# An antibody Fv against a Pseudoalteromonas tail fiber assembly protein

The target was a tail fiber assembly protein from an unclassified Pseudoalteromonas.

Target sequence: MLLSGTLNGKKVCNIEASSDLITEVQKVELQKSVDRLCLRKKRNALISKYDWTQMPDAPLTQEQKVVWSEYRQALRDLPQQFEDIHDAVWPVAPNA

Starting Fv, numbered sequentially along each chain: VH: EVKLHQSGAELVNPGASVKISCKAPGYTFTDFFMEWVKQRPGHGLEWIGEIFPGDGDTNYNEKFKDKATFTADTSSNTAYMQLSSLTSDDSAVYYCAKSPFAYWGQGTTVTVSS VL: DIELTQSPSSMYASLGERVTITCKASQDIDNYVNWFQQKPGKSPKTLIYHASILLDGVPSRFSGSGSGQDYSLIISSLEFEDMGIYYCLQSFGWPYTFGGGTKLELK

Folding the sequences together gives this model.
Amino acid sequence: MLLSGTLNGKKVCNIEASSDLITEVQKVELQKSVDRLCLRKKRNALISKYDWTQMPDAPLTQEQKVVWSEYRQALRDLPQQFEDIHDAVWPVAPNA
Amino acid sequence: EVKLHQSGAELVNPGASVKISCKAPGYTFTDFFMEWVKQRPGHGLEWIGEIFPGDGDTNYNEKFKDKATFTADTSSNTAYMQLSSLTSDDSAVYYCAKSPFAYWGQGTTVTVSS
Amino acid sequence: DIELTQSPSSMYASLGERVTITCKASQDIDNYVNWFQQKPGKSPKTLIYHASILLDGVPSRFSGSGSGQDYSLIISSLEFEDMGIYYCLQSFGWPYTFGGGTKLELK
């Protein structure tokens, strides 16, 4: 089972959760932290990918800039809209 | 106008800590990552990490994870980087930069006395 | 980590000359490349972001091109004020990394 999240103060993704050395309660708590971290990493990557659309000199019309700004705002809000990240509905990029 | 202004030069003893500020007026502070970069002669430029002031989320270069700590104060539009347990290897110029590295602060020189 | 190899490490060029500086990434970085200039004792000044977008206020003689792993900064007609060190930077993947720099000097 591959997990991603914070383990021993380190940010990790796609690690093997195979150890007999942790309790079932610790596995559940780790999985919750891992799920949340992965959501934030994916969200952060999409925000960073489209930072250029917010620059004044980006080759976009004003209407396009507004659409990209709304997409980015939806990304910023995503982690706080869902207590269970498995219910998250990702916004769709305007070019899609 | 985006104009990043960093705190002044620091001369510090080994083992101490220093906290560098980066005041970031001229844009919506909570909407963009703030990047932190180290520059030393002979070692080039190194990315330390970033903070998203909107929710305080951080991403650290693994090399600096035990050295640097980022915070942000949204009431003052100011990002901070604390460097801990300073050694001579931490003597450098440190920059903040607004994502996507479009605007850079003026730099803060940290000198760790030998 | 994604390595960026800049070429040349230094060069001399004449006023009015076309200058090309290259940045090769160790993997495809999907145009997430910035170019910036740094003069001695000064902070970096970004010229190009997202491979080819010229930052407002940067002279039009600067341009960026490339795709995949291979990117270039081009100065169409060198001016005296263009002397300095040029760096590429990738923001495709963590940790973000920098090229080693290209020192541009007047011939």

Every structure and binding outcome here was computed, and none was measured in an experiment.

## VH loop tips and the VL contacts

The first mutant changed VH Ala102 to Leu in CDR-H3, where the alanine packed against target Met55. Predicted affinity was lower than for the starting design, which remained the reference. No reliable pose emerged, so crowding by the larger leucine was only a possible explanation.

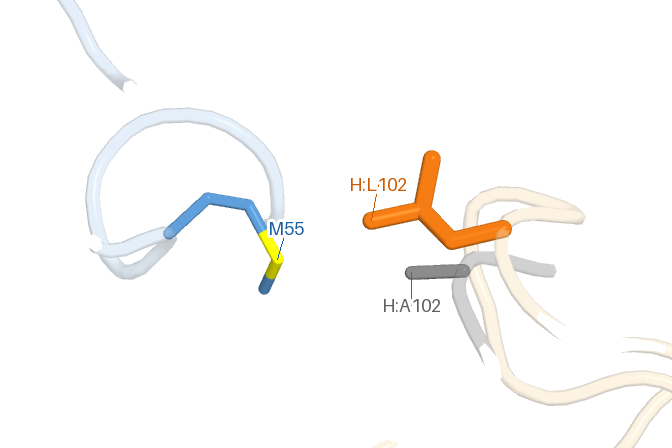
VH Ala102 to Leu beside target Met55, with the old side chain gray, the new one orange and the target's residues blue. These views use one predicted model apiece and draw its polar contacts as dashes; the text goes by what most predictions agree on, which may be fewer bonds.

The next mutant paired VH Asp57 to Trp with VL Ile53 to Thr. The aspartate had touched target Arg40 and hydrogen-bonded to Asn44, while the isoleucine lay against target Trp52, Asp57 and Pro59. The modelled interaction got weaker, and the binding mode was uncertain. Losing an acid beside arginines or losing hydrophobic surface beside Trp52 could each have been responsible.

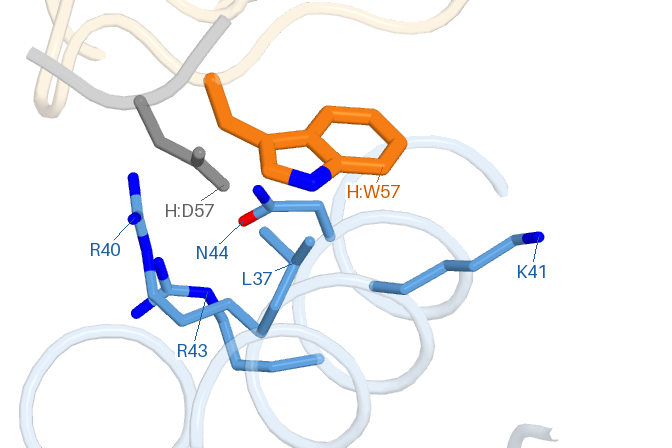
VH Asp57 to Trp near target Arg40, Arg43 and Asn44.

VL Tyr32 to Leu came with VL His50 to Lys. The tyrosine had rested on target Lys49 and hydrogen-bonded to its backbone, and the histidine had met target Trp52. Predicted affinity was about the same, so the reference stood. Both replacements kept the packing, but the hydrogen bond disappeared. VL Asp30 gained a salt bridge to target Lys49 while VH Asp57 lost touch with target Arg40, and these changes may have balanced out.

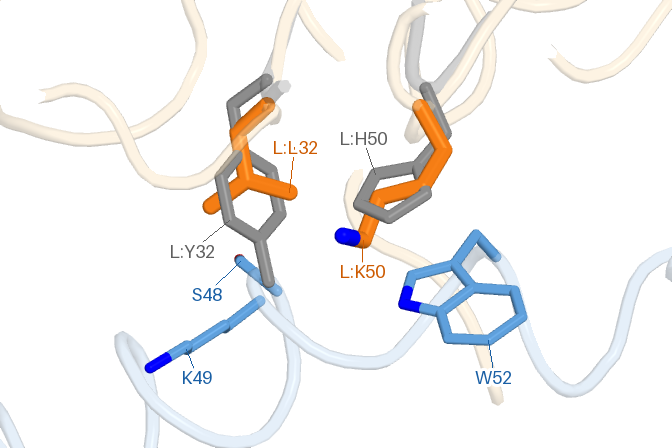
VL Tyr32 to Leu and VL His50 to Lys, with target Ser48, Lys49 and Trp52.

VL Ile53 to Arg replaced the hydrophobic side chain touching target Trp52, Asp57 and Pro59. The result was a weaker modelled interaction, with no dependable pose. Although arginine could in principle pair with the target's aspartate, a long charged residue probably suited the tryptophan and proline poorly.

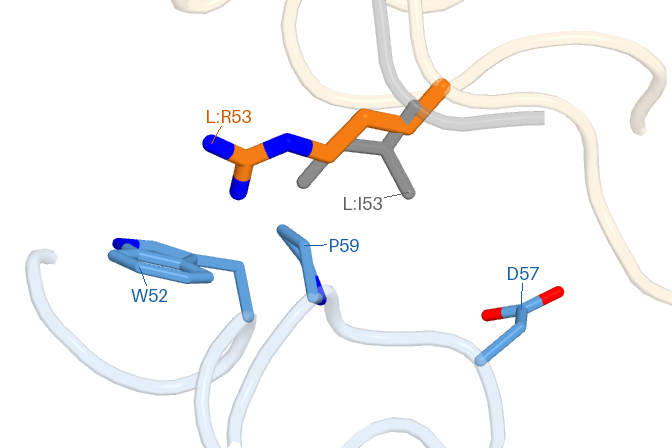
VL Ile53 to Arg beside target Trp52, Asp57 and Pro59.

## The target's arginines and the loop beyond Trp52

In CDR-H2, VH Phe52 to Leu was combined with VH Asp57 to Glu. The phenylalanine had packed on target Ile47 and Arg76, and the aspartate had contacted target Arg40 and Asn44. Predicted affinity held level, and neither substitution was kept. Leucine only grazed Ile47, while glutamate gave up the Asn44 hydrogen bond and formed a salt bridge with Arg40. That charge pair may have offset the lost contacts.

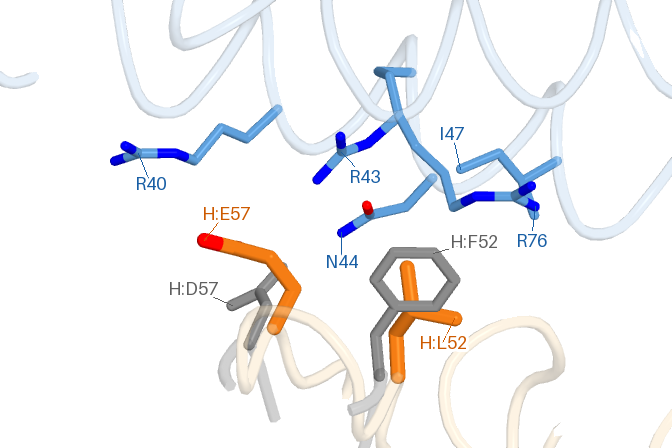
VH Phe52 to Leu and VH Asp57 to Glu, with target Arg40, Asn44, Ile47 and Arg76.

VH Asp31 to Tyr altered a CDR-H1 residue that packed and formed a salt bridge with target Arg76, and made a backbone hydrogen bond with target Arg72. The modelled interaction was essentially unchanged, leaving the reference in place. Tyrosine kept the hydrogen bond and packing without the salt bridge, and VL Trp94 lost contact with target Lys41. An aromatic ring against arginine may have compensated for the missing charge.

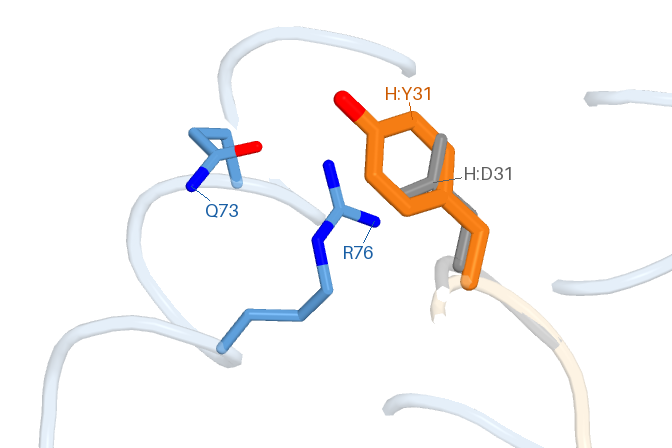
VH Asp31 to Tyr near target Gln73 and Arg76.

VL Leu54 to Lys involved a CDR-L2 residue that only brushed target Asp57. Predicted affinity did not move appreciably, and leucine stayed. The lysine made equally marginal contact, apparently too poorly placed for a salt bridge.

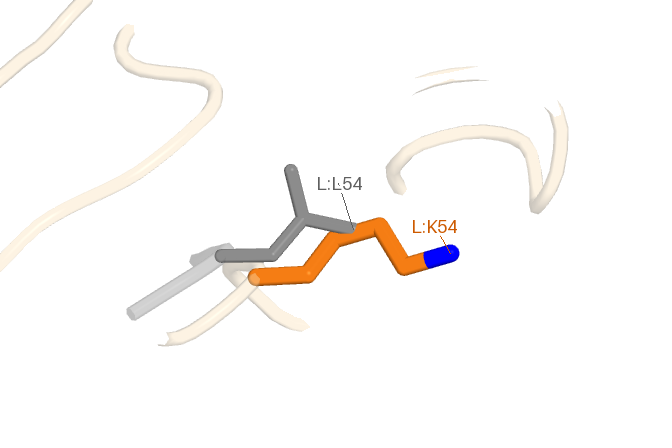
VL Leu54 to Lys, with no target residue close enough to be drawn.

VL Tyr49 to Leu was tested with VL Ile53 to Leu. The framework tyrosine had packed against target Trp52, Met55 and Asp57 and hydrogen-bonded to that aspartate, while the isoleucine touched target Trp52, Asp57 and Pro59. This mutant had lower predicted affinity and could not be placed with confidence. Leucine at VL 49 offered neither a ring nor a hydrogen-bonding side chain, a plausible cost that the pairing left unproven.

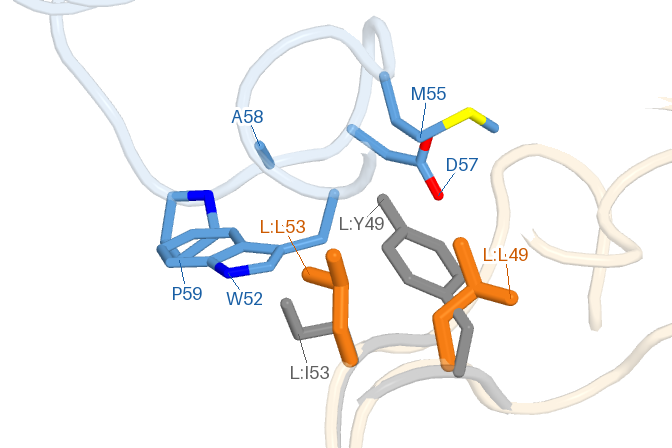
VL Tyr49 to Leu and VL Ile53 to Leu laid onto the reference pose, with target Trp52, Met55, Asp57 and Pro59.

VH Phe32 to Asp accompanied VH Thr58 to Val. The phenylalanine had lain against target Gln54, whereas the threonine had no consistent target contact. The modelled interaction weakened, and no trustworthy pose was found. Replacing a packing ring with an acid near target Asp51 seemed the likelier cause, though an indirect effect of the valine could not be excluded.

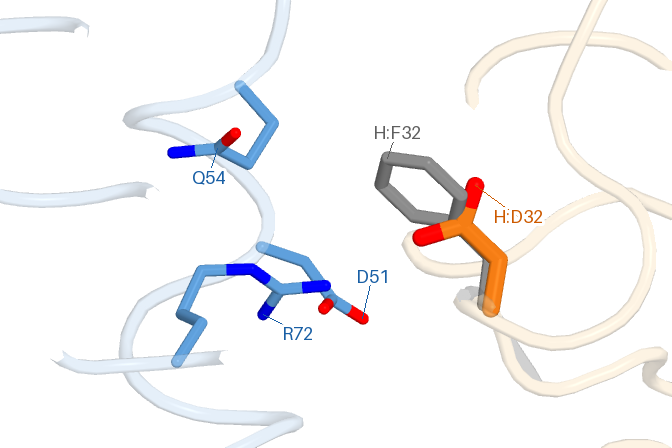
VH Phe32 to Asp laid onto the reference pose, with target Asp51, Gln54 and Arg72.

## Around target Lys49, Asp51 and Trp52

VL Tyr32 to Gln, made alone, removed the ring that packed on target Lys49 and hydrogen-bonded to its backbone. Predicted affinity was higher, and this mutant became the reference. Glutamine kept the packing without the hydrogen bond, VL Asp30 formed a salt bridge with Lys49, and VH Asp57 lost its contact with target Arg40. The earlier Leu32/Lys50 mutant had shown the same shifts without a benefit, so the salt bridge was not the whole explanation. Glutamine's polarity may have suited the lysine better, or VL Lys50 may have masked a gain.

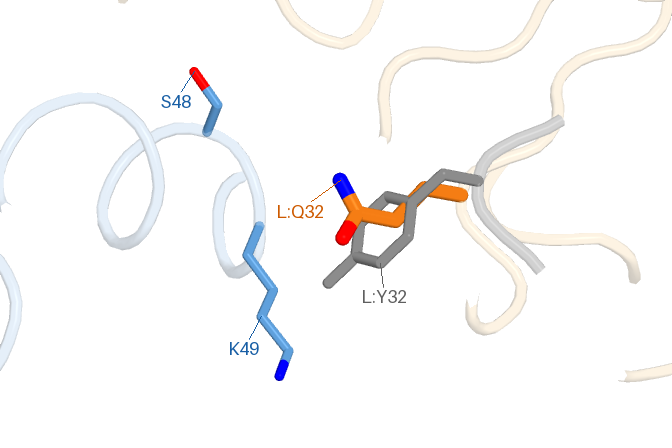
VL Tyr32 to Gln beside target Ser48 and Lys49.

VL Ile53 to Leu was then tested alone, at the contact with target Trp52, Asp57 and Pro59. The modelled interaction was comparable to the reference, and isoleucine was retained. Leucine still packed on Trp52 and Pro59, though not Asp57, and VL Tyr49 gained a hydrogen bond to the backbone of target Ala58. This tolerance suggested that VL Leu49 had been the costly half of the earlier double-leucine mutant.

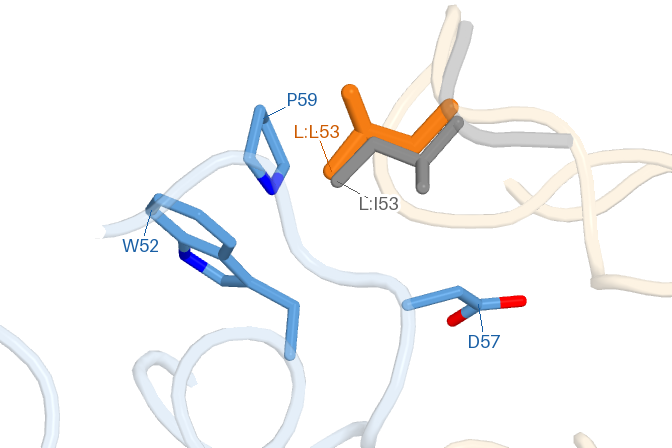
VL Ile53 to Leu, with target Trp52, Asp57 and Pro59.

In CDR-H3, VH Ser99 to Ala removed a hydroxyl from a residue hydrogen-bonded to target Asp51. The modelled interaction got stronger, and alanine joined VL Gln32 in the new reference. It scarcely touched Asp51, but VL Tyr96 gained a hydrogen bond to target Ser48 and VH Asp57 recovered its packing on target Arg40. Giving up the local bond may have let the Fv settle more favorably along the helix.

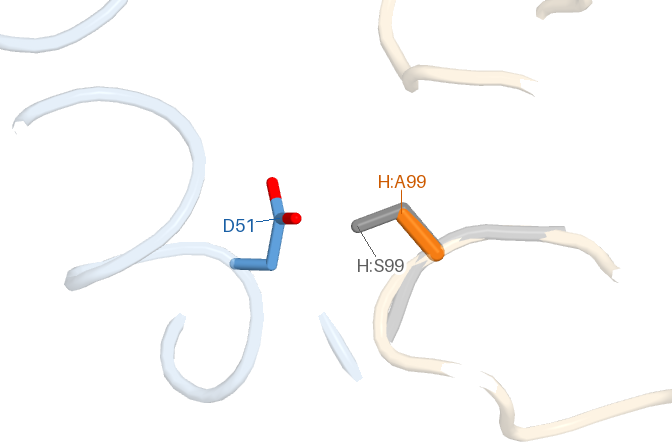
VH Ser99 to Ala beside target Asp51.

VH Phe52 to Leu returned, this time with VL Tyr49 to His. The phenylalanine had contacted target Ile47 and Arg76, and the tyrosine had packed on target Trp52, Met55 and Asp57 while hydrogen-bonding to the aspartate. Predicted affinity rose, and both substitutions entered the reference. Histidine preserved the Trp52 and Met55 packing and the hydrogen bond, as a smaller polar ring could. Leucine only skimmed target Arg43, Ile47 and Arg76. VH Asp31 gained packing and a backbone hydrogen bond with target Arg76, while VL Asp56 lost its backbone hydrogen bond with target Asp57. Neither substitution was tested alone, so the credit belonged to the pair.

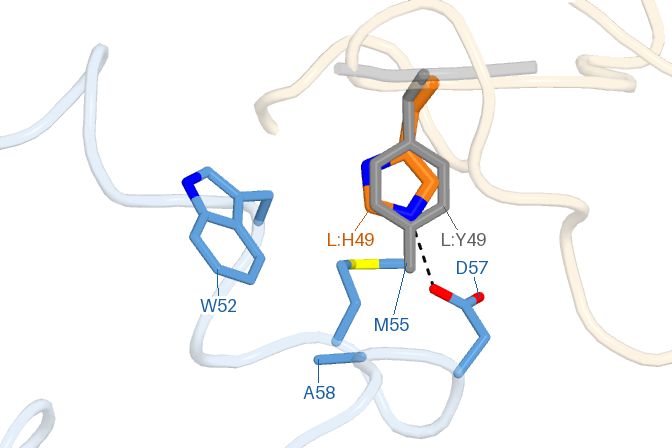
VL Tyr49 to His, with target Trp52, Met55, Asp57 and Ala58.

## The target's Met55 loop and Ile47 helix

VL Leu54 to Arg placed another positive charge at the position that grazed target Asp57. There was no real change in predicted affinity, and the reference stood. Like lysine, arginine remained peripheral and formed no salt bridge.

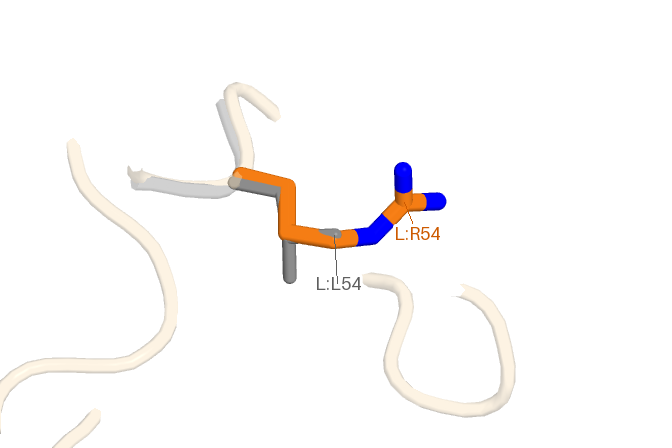
VL Leu54 to Arg, with no target residue near enough to be shown.

VH Pro100 to Tyr and VH Tyr103 to Phe changed CDR-H3 together. The proline had packed on target Asp51 and Met55, and the tyrosine on Met55. The modelled interaction became far weaker, with no credible pose, and both were dropped. Exchanging a compact, rigid proline for a bulky ring was the more drastic change and may have distorted the loop, but its effect was not isolated.

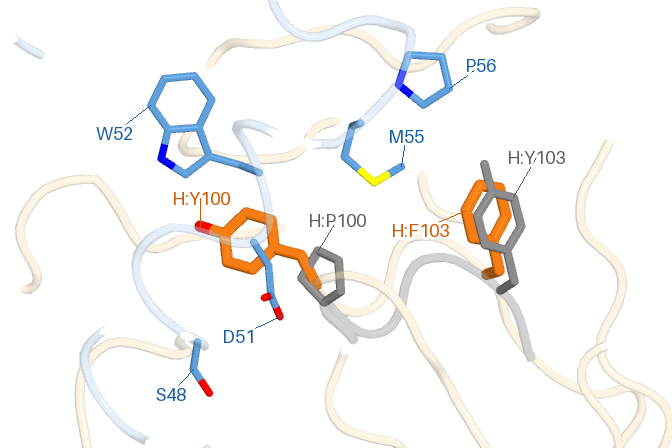
VH Pro100 to Tyr and VH Tyr103 to Phe, with target Asp51, Trp52, Met55 and Pro56.

VL Leu55 to Lys changed another residue in only light contact with target Asp57. Predicted affinity stayed much the same, so it was not adopted. Lysine brushed target Met55 and Asp57 without forming a salt bridge. VL His49 gained packing on that aspartate and VL Asp56 regained its backbone hydrogen bond to it, apparently to little net effect.

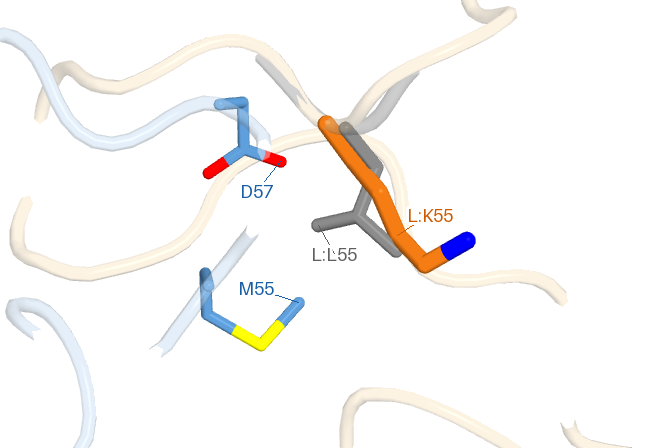
VL Leu55 to Lys near target Met55 and Asp57.

VH Ala102 to Arg revisited the small residue against target Met55. Predicted affinity fell, and alanine remained. Arginine kept that packing and formed a salt bridge with target Asp57, which also gained packing from VL Leu55 and a backbone hydrogen bond with VL Asp56. However, VH Tyr103 lost contact with Met55, and VL His49 lost its hydrogen bond to the aspartate. Together with the leucine result, this suggested that larger side chains here disturbed their neighbors.

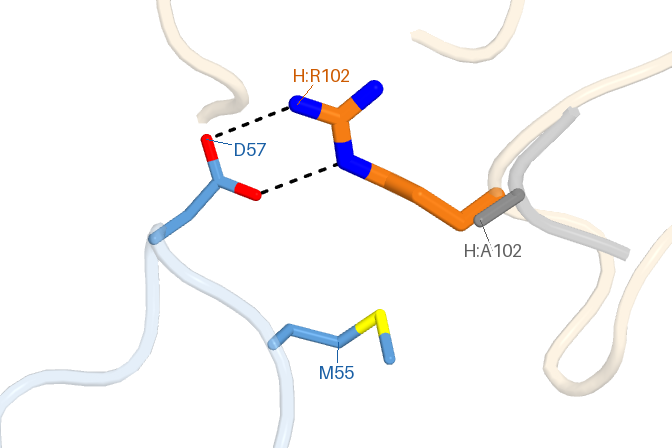
VH Ala102 to Arg, with target Met55 and Asp57.

VH Phe33 to Thr was paired with VL Leu54 to Tyr. The phenylalanine had packed on target Asn44 and Ile47, while the leucine just reached target Asp57. Predicted affinity was much lower, and the reference was kept. Threonine made no stable target contact, and tyrosine stayed marginal. Since VL 54 had tolerated lysine and arginine, losing the phenylalanine ring was the probable cause.

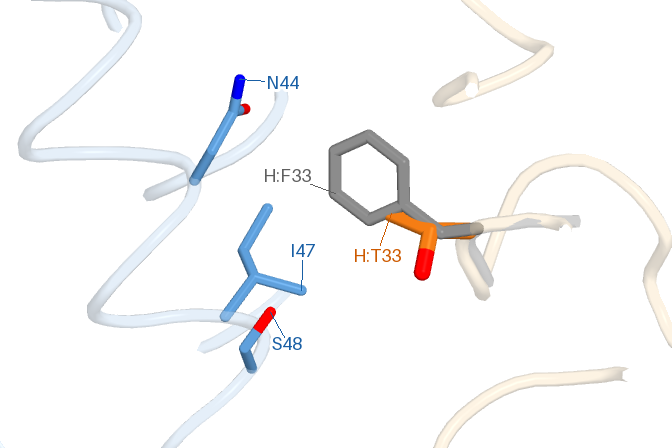
VH Phe33 to Thr, with target Asn44, Ile47 and Ser48.

## The whole interface

The best design carried VH Phe52 to Leu, VH Ser99 to Ala, VL Tyr32 to Gln and VL Tyr49 to His. Its predicted affinity was far higher than the starting design's, and its interface was confidently modelled.

Final Fv: VH: EVKLHQSGAELVNPGASVKISCKAPGYTFTDFFMEWVKQRPGHGLEWIGEILPGDGDTNYNEKFKDKATFTADTSSNTAYMQLSSLTSDDSAVYYCAKAPFAYWGQGTTVTVSS VL: DIELTQSPSSMYASLGERVTITCKASQDIDNQVNWFQQKPGKSPKTLIHHASILLDGVPSRFSGSGSGQDYSLIISSLEFEDMGIYYCLQSFGWPYTFGGGTKLELK

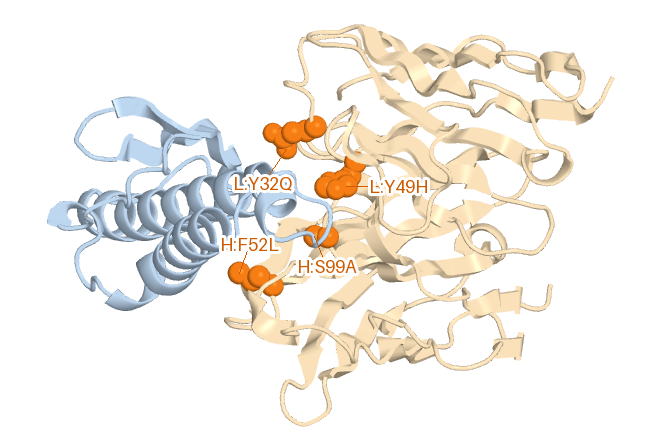
The final complex, with the target pale blue, the Fv pale orange and side chains that differ from the start as orange spheres.

The predictions favored close packing on the target's Ile47 helix and Met55 loop. That meant aromatic rings at VH 33, against target Asn44 and Ile47, and probably at VH 32, against target Gln54. Around target Met55, they favored compact VH Pro100 and Ala102 alongside VH Tyr103. Target Trp52 was best served by a hydrogen-bonding ring at VL 49, with VL His50 nearby and isoleucine or leucine at VL 53.

Acids met the target's basic residues: VH Asp31 paired with Arg76, VH Asp55 and Asp57 with Arg43, and VL Asp30 with Lys49, although the VH 31 charge proved replaceable. Glutamine was preferred to tyrosine at VL 32, and alanine to serine at VH 99, even though each gave up a hydrogen bond.

The predictions argued against bulk at VH 102 and arginine at VL 53. Less directly, because the evidence came from paired substitutions, they disfavored removing the rings at VH 32, VH 33 and VL 49, replacing VH Pro100, or introducing tryptophan at VH 57 or threonine at VL 53. Positive charges aimed toward target Asp57 brought no predicted gain, even when a salt bridge formed.